# Designing a minibinder against a Nannocystis Roadblock/LC7 protein

The target is a Roadblock/LC7 domain-containing protein from Nannocystis.

Target sequence: MTHERRQDRSENPWTAGDLYLRAVAQRTGLEHLTLATREGLYLSGTGDKELANRVAAVAPLYVEEPAALRAGLIEELTDGQPMQVWRVTVRNRPFYLIGFGALTDMSEEVQHAFDRIFARPAPRTSN

Starting binder sequence: DEKILRRFLRGLIEQLKENGKTDFEGPEVKKAIKKKYEIYKSVLKEIPSDEEFVKLFYKVLKEQ

Co-folded model of the target and the binder:
Amino acid sequence: MTHERRQDRSENPWTAGDLYLRAVAQRTGLEHLTLATREGLYLSGTGDKELANRVAAVAPLYVEEPAALRAGLIEELTDGQPMQVWRVTVRNRPFYLIGFGALTDMSEEVQHAFDRIFARPAPRTSN
Amino acid sequence: DEKILRRFLRGLIEQLKENGKTDFEGPEVKKAIKKKYEIYKSVLKEIPSDEEFVKLFYKVLKEQ
């Protein structure tokens, strides 16, 4: 994996997302925030990468096809905490944001912050 | 269920293409397939073997 390119690191919107998600988690008391595609692919997150990749894969199943999940998986992943999944928009594309813990409604705050951070032109060469 | 895995694999293929990783027979892509297999194995109730999953990846790639 060639993830070490400096340009990819500096202009990768998902790197800025990691830092922002950590700040949001600290302010809200949520223990784990993960941003994922609708297909369950990890993009950005606050915690252990291996856990975050599992959490990202869970999001579409949890929302759309929970019967496909291993029994007891959510309790295992969250250590018994509530799991919250939000639909968020980044650069006019829909994603899932997943977090653990008791929650007040913060979808508008998260949405506005992601729009601001990810409005920077990182993927200029993809098209 | 194969339908769910096909959905995940289409997403993986799209992400690989977006990132410019189109040497689908190369070691980088093969490593990515194995990483995703381990993730999906850890969350899904039912999943095929590693070998069957890899075979499915290339089948889905050809359908695209």
């Amino acid at each position: 994996m060639t993830h070490e390119r400096r340009q990819d690191r500096s202009e990768n919107p998902w790197t800025a997302g990691d830092l922002y998600l950590r700040a949001v988690a600290q302010r809200t008391g949520l223990e784990h925030l993960t941003l994922a595609t609708r297909e369950g692919l990890y993009l950005s997150g606050t915690g252990d990468k291996e856990l975050a990749n599992r959490v990202a894969a869970v999001a579409p199943l949890y929302v759309e096809e929970p019967a496909a999940l291993r029994a007891g998986l959510i309790e295992e992943l969250t250590d018994g905490q509530p799991m919250q999944v939000w639909r968020v928009t980044v650069r006019n594309r829909p994603f899932y944001l997943i977090g653990f813990g008791a929650l007040t409604d913060m979808s508008e705050e998260v949405q506005h912050a992601f729009d601001r951070i990810f409005a920077r032109p990182a993927p200029r060469t993809s098209n | 269920d194969e339908k769910i895995l096909r959905r995940f694999l289409r997403g993986l293929i799209e992400q690989l293409k977006e990132n410019g990783k189109t040497d689908f027979e190369g070691p980088e892509v093969k490593k990515a397939i194995k990483k995703k297999y381990e993730i999906y194995k850890s969350v899904l109730k039912e999943i095929p073997s590693d070998e069957e999953f890899v075979k499915l990846f290339y089948k889905v790639l050809k359908e695209q």

All structures and mutational effects described here come from computation, not from experiment.

## Helix 2 and nearby binder positions

The starting design is our first incumbent, the design a mutant must beat. We begin with Val43→Glu, in binder helix 2. The valine nestles against target Arg54, Val58 and Leu73, and its backbone hydrogen-bonds to that of target Arg70. In our computational screen, the mutation is predicted to weaken binding. Glutamate keeps these contacts, but binder Tyr40 loses touch with target Ala57. A charge is probably costly among such nonpolar neighbors.

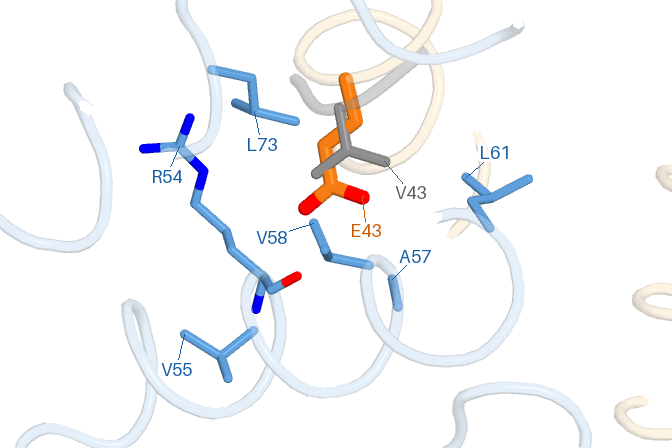
Val43→Glu, with the old side chain in gray, the new one in orange, and target residues including Arg54, Val58 and Leu73 in blue. In every panel, a dashed line is a polar contact in that particular model; only those that persist from model to model count as bonds in the text.

Ser42→Gln changes the adjacent residue, which hydrogen-bonds to target Arg54 through both side chain and backbone, and to target Arg70 through its backbone. Introducing it leaves predicted affinity about the same. Glutamine gives up only the backbone bond to Arg54, which may be dispensable.

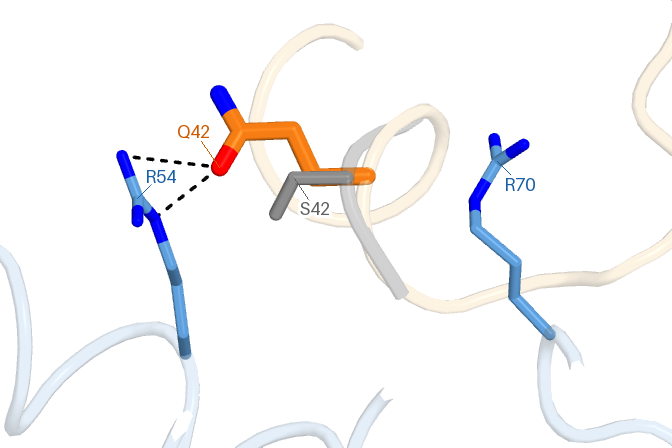
Ser42→Gln beside target Arg54 and Arg70.

Lys21→Phe/Lys35→Trp replaces lysines in a loop and helix 2, neither in steady contact with the target. The modeled complex suggests that binding hardly changes. Phe21 stays unengaged, while Trp35 rests against target Asn53 and binder Lys36 gains a hydrogen bond to it. Added contacts do not guarantee a better design.

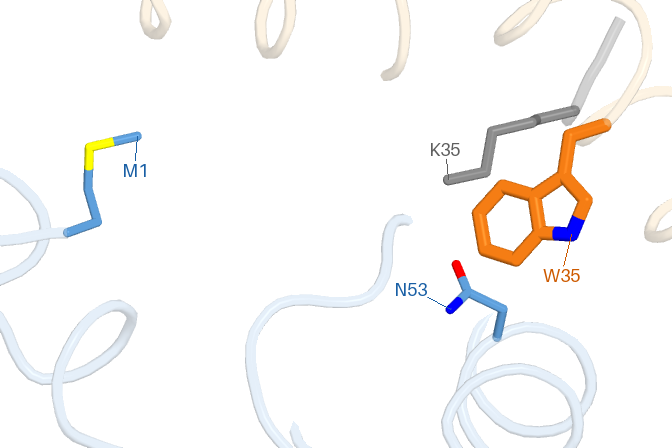
Lys35→Trp with target Met1 and Asn53.

Val43→Met puts a longer nonpolar chain where valine meets target Arg54, Val58 and Leu73. This seems to hurt predicted binding. Methionine keeps Val58 and Leu73 but trades Arg54 for target Ala57, suggesting that shape matters here as well as hydrophobicity.

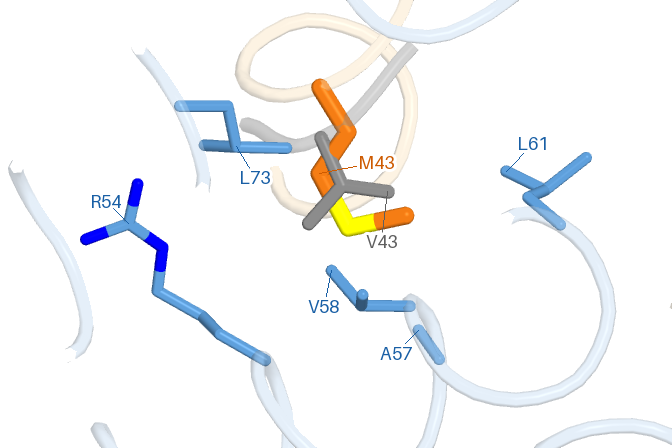
Val43→Met among target Arg54, Ala57, Val58 and Leu73.

Gln15→Glu adds a charge where binder helix 1 leans on target Leu41. The computed verdict is essentially unchanged binding. Glutamate still reaches Leu41, probably because its shape resembles glutamine's, and binder Arg7 gains contact with target Glu39.

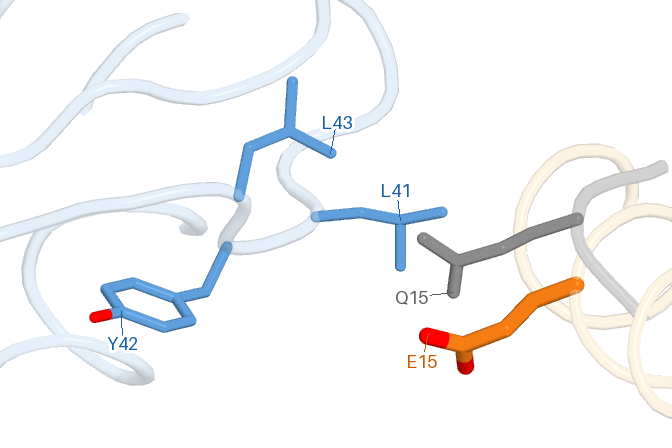
Gln15→Glu near target Leu41, Tyr42 and Leu43.

Ile39→Tyr enlarges a helix 2 side chain that lies against target Asn53. Per the model, it probably lowers affinity. Tyrosine retains Asn53 and also touches and hydrogen-bonds to target Glu50, so the contacts do not explain the loss.

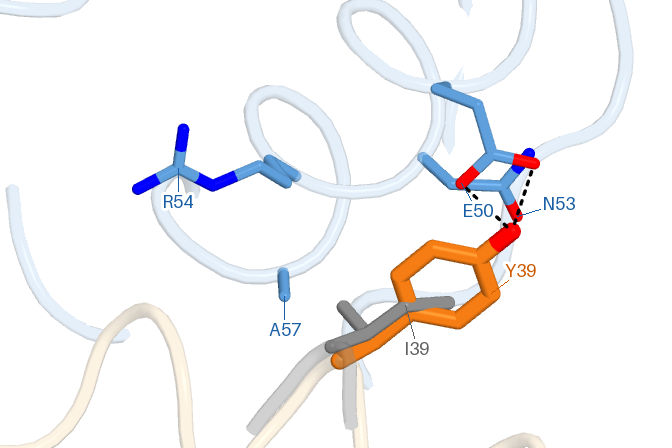
Ile39→Tyr with target Glu50, Asn53, Arg54 and Ala57.

## Where the helices meet target Leu41, Asn53 and Arg54

Gly11→Leu adds a side chain to helix 1, where glycine only grazes target Glu39 and Leu41. The screen predicts weaker binding. Leucine settles against both, but binder Gln15 loses its contact with Leu41. The new side chain may displace its neighbor without offering enough in return.

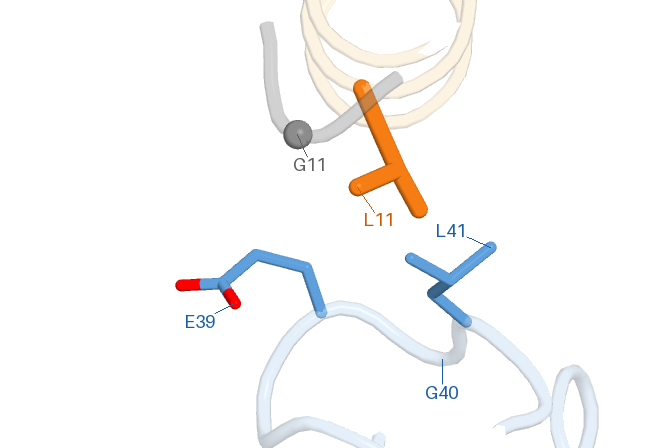
Gly11→Leu facing target Glu39, Gly40 and Leu41.

Gln15→Leu/Val43→Asp alters both the glutamine beside target Leu41 and the valine beside target Arg54, Val58 and Leu73. Introducing the pair sharply decreases predicted affinity. The model cannot place the binder reliably, so there are no contacts to read. Aspartate in a nonpolar site is a plausible cause, given the glutamate result, but neither mutation is tested alone.

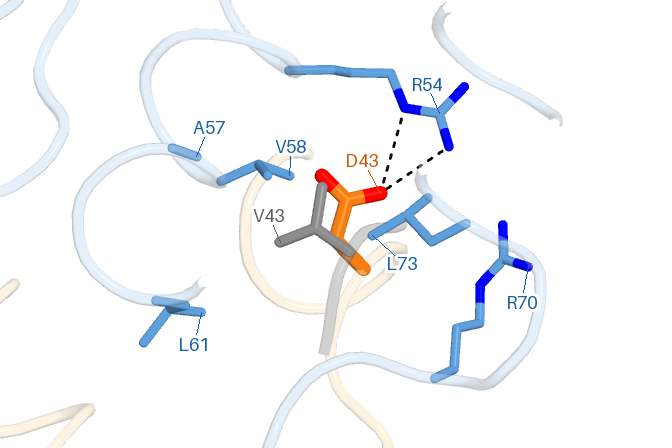
Val43→Asp with target Arg54, Val58, Arg70 and Leu73.

Glu18→Gln/Ser42→Thr changes a helix 1 residue with no lasting target contact, along with the serine bonded to target Arg54 and Arg70. The modeled complex suggests binding much like the incumbent's. Threonine preserves the serine's hydrogen bonds, presumably helped by having a hydroxyl of its own.

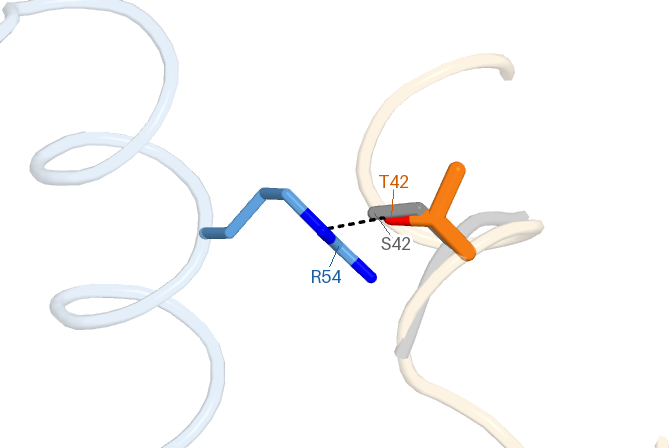
Ser42→Thr beside target Arg54.

Ile39→Gly removes the side chain that meets target Asn53. This seems to hurt predicted binding badly, and no dependable bound arrangement emerges. Glycine offers little packing surface and favors helices poorly, so it may undermine both the contact and helix 2 itself.

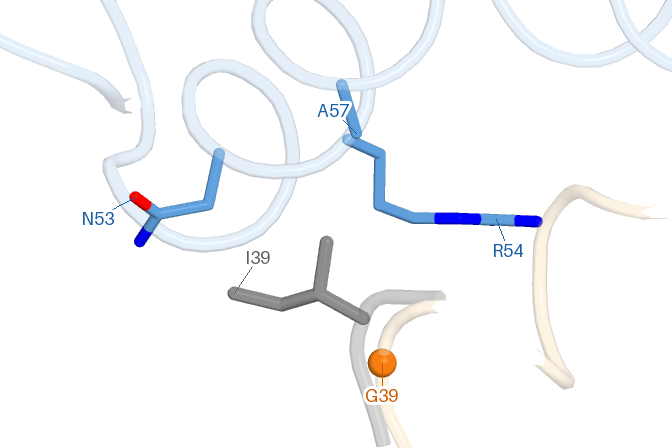
Ile39→Gly with target Asn53, Arg54 and Ala57.

Gln15→Ile makes the glutamine's contact with target Leu41 fully nonpolar. The model's verdict is little change in binding. Isoleucine touches Leu41 just as glutamine and glutamate do, which suggests that polarity matters little here. The starting design remains the incumbent.

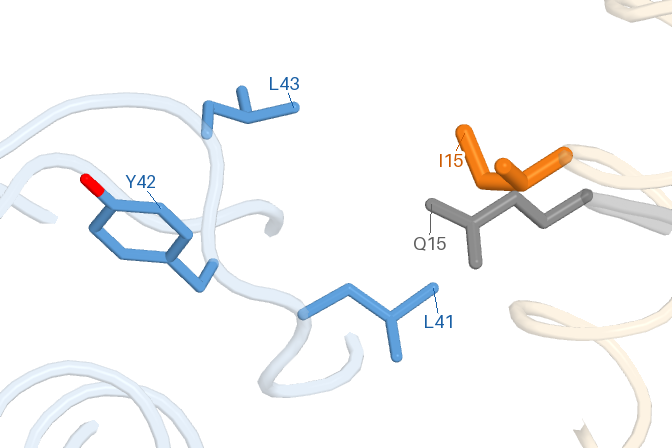
Gln15→Ile near target Leu41, Tyr42 and Leu43.

## The binder's N-terminal end, helix 2 and the following loop

Lys3→Arg swaps one positive residue for another early in helix 1, where lysine has no steady partner on the target. Per the model, it probably boosts affinity. Arginine forms a salt bridge with target Glu65, likely aided by its longer reach and broad guanidinium group. This mutant becomes the incumbent, and Arg3 is carried forward.

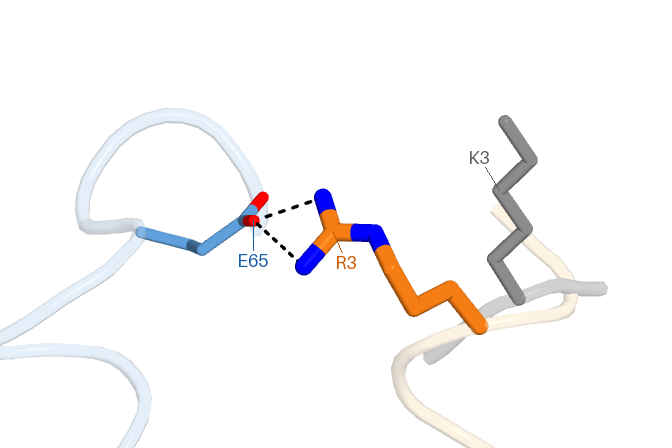
Lys3→Arg with target Glu65.

Val43→Leu modestly enlarges the residue seated against target Arg54, Val58 and Leu73. In the screen, it is predicted to weaken binding. Like methionine, leucine exchanges Arg54 for target Ala57. Binder Ser42 also loses its backbone bond to Arg54, while binder Lys45 gains contact with target Leu69. All the replacements at position 43 are consistent with a preference for something compact and nonpolar.

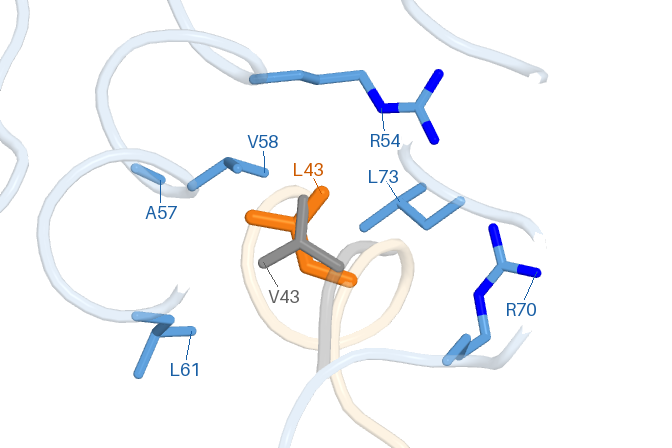
Val43→Leu among target Arg54, Ala57, Val58 and Leu73.

Lys17→Ile/Lys36→Tyr replaces a helix 1 lysine without steady target contact and a helix 2 lysine that touches target Leu41. Introducing both increases predicted affinity. Ile17 remains unengaged, while Tyr36 lies against Leu41. Binder Phe8 and Leu12 now join it there, with Phe8 leaving target Glu39 and Leu61. Better burial of Leu41 may explain the gain, though neither mutation can be credited alone. Both enter the incumbent.

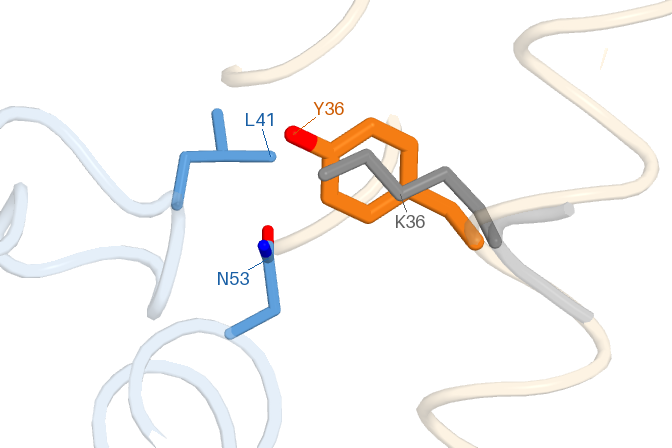
Lys36→Tyr with target Leu41 and Asn53.

Lys45→Trp lies in the loop after helix 2. The lysine side chain hydrogen-bonds to the backbone of target Ala67, and its backbone pairs with that of target Ala68. The modeled complex suggests much looser binding than the incumbent's. Tryptophan keeps the Ala68 bond and spreads over target Leu69, Arg70 and Ala71, but loses the Ala67 bond. Binder Arg7 also ends up near the like-charged target Arg38. These costs apparently outweigh the added packing.

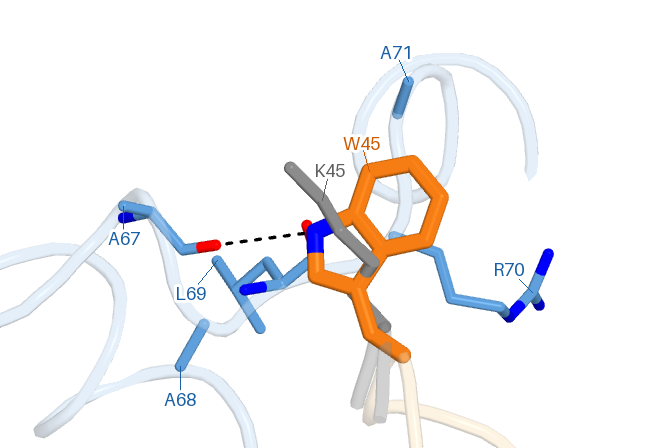
Lys45→Trp alongside target Ala67 through Ala71.

Leu44→Phe changes the neighboring loop residue, which contacts target Leu61 and Ala68. This seems to matter little for predicted binding. Phenylalanine keeps only Leu61, and several contacts shift elsewhere: for example, binder Gln15 gains a hydrogen bond to the backbone of target Tyr42, while binder Tyr40 leaves target Ala57. Gains and losses may cancel, and Leu44 stays.

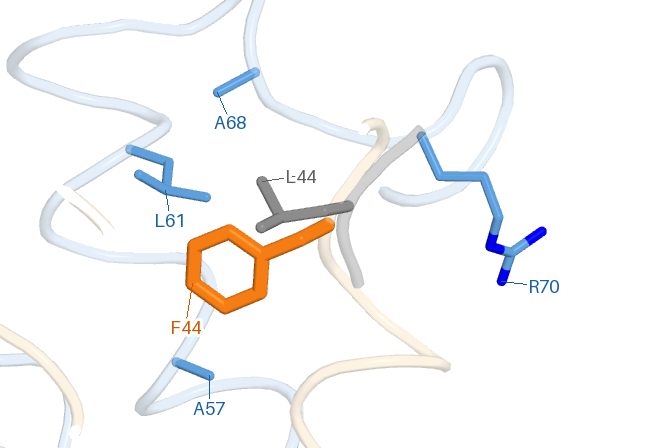
Leu44→Phe with target Ala57, Leu61, Ala68 and Arg70.

## Helix 1 and the target loop around Glu39

Gly11→Arg places a long, charged side chain where glycine lightly brushes target Glu39 and Leu41. The computed verdict is improved binding. Arginine lies against both, despite nearing the positive target Arg93. Binder Arg3 gains a salt bridge to target Glu64 and binder Arg7 meets Glu39, although binder Leu12 leaves Leu41. Unlike leucine, arginine combines a nonpolar stem with a positive tip, which may suit this partly acidic loop. Arg11 joins the incumbent.

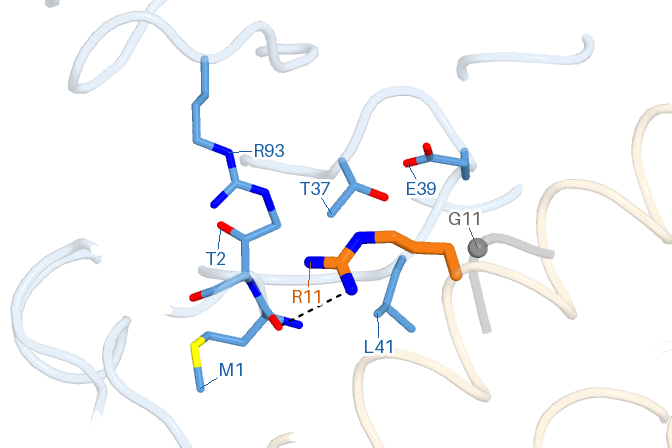
Gly11→Arg with target residues including Glu39, Leu41 and Arg93.

Phe8→Ser/Gln15→Trp changes the ring now resting on target Gly40 and Leu41, together with the glutamine beside Leu41. Per the model, the pair probably lowers affinity greatly. Ser8 hydrogen-bonds to the backbone of target Glu39 and Trp15 keeps Leu41, while binder Ile39 loses a contact with target Arg54. Since position 15 tolerates other changes, losing the ring is the likelier cause, but the tryptophan could contribute.

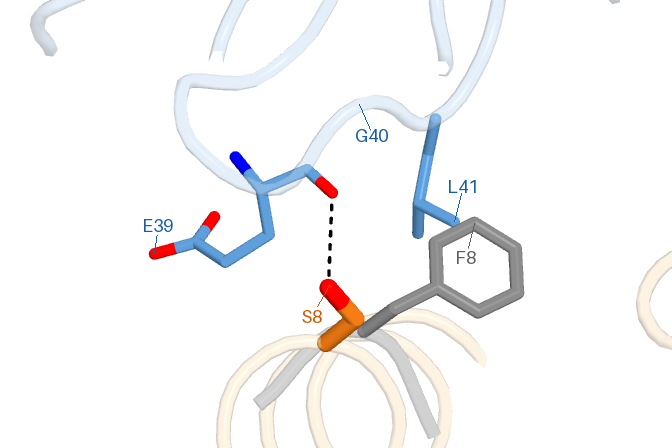
Phe8→Ser facing target Glu39, Gly40 and Leu41.

Phe8→Tyr adds just a hydroxyl to that same ring beside target Gly40 and Leu41. Our screen predicts far weaker binding. Tyrosine sits instead against target Glu39, Pro60 and Leu61 and hydrogen-bonds to the backbone of target Ala57. Binder Arg3 loses its bridge to target Glu64, and binder Ile39 leaves target Arg54. Accommodating the hydroxyl may pull the ring off Leu41 and unsettle the wider interface. Phe8 stays.

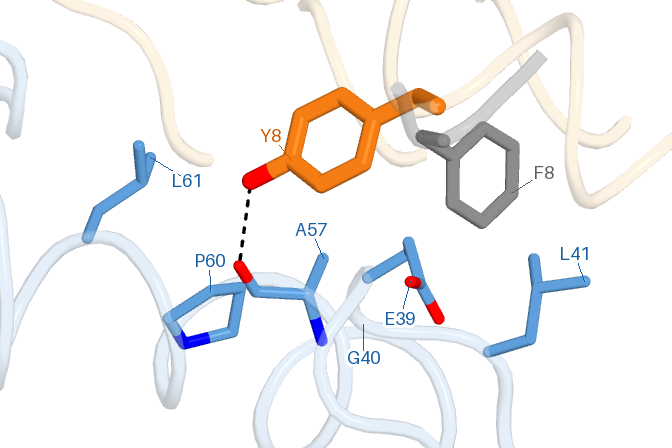
Phe8→Tyr with target Glu39, Leu41, Ala57, Pro60 and Leu61.

## The whole interface

The best design carries Lys3→Arg/Gly11→Arg/Lys17→Ile/Lys36→Tyr. It is predicted to bind far better than the starting design, and its interface is modeled with confidence.

Final binder sequence: DERILRRFLRRLIEQLIENGKTDFEGPEVKKAIKKYYEIYKSVLKEIPSDEEFVKLFYKVLKEQ

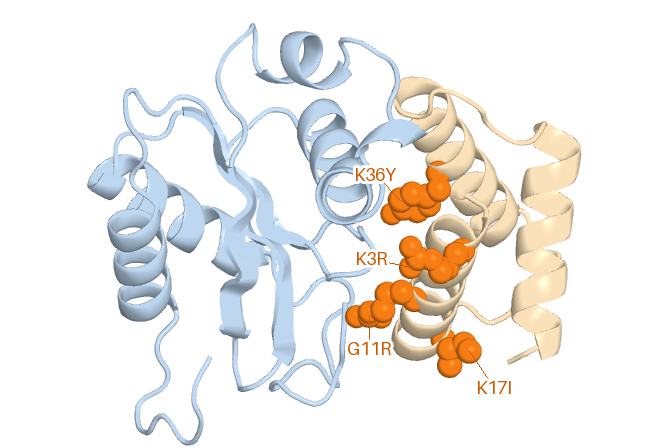
The final complex, with the target in pale blue, the binder in pale orange and the side chains that differ from the start as orange spheres.

The predictions favor a binder that surrounds target Leu41 with Phe8, the stem of Arg11, Gln15 and Tyr36, the last tested only together with Ile17. They also favor arginines facing the target's acidic residues: Arg3 toward Glu64 and Glu65, Arg7 toward Glu64 and Glu39, and Arg11 toward Glu39.

Along helix 2 and its loop, the preferred binder residues are Ile39 against target Asn53 and Arg54, the compact Val43 against target Val58 and Leu73, and Lys45 bonded to the target backbone at Ala67 and Ala68. Other binder positions allow more freedom: 42 accepts serine, threonine or glutamine, all able to hydrogen-bond, 44 accepts leucine or phenylalanine, and 15 accepts glutamine, glutamate or isoleucine.

The predictions disfavor acidic or larger residues at binder position 43, glycine or tyrosine at 39, leucine at 11, tryptophan at 45 and hydroxyl-bearing replacements for Phe8. Several of these add contacts yet fare worse, so judge each new contact alongside what it displaces.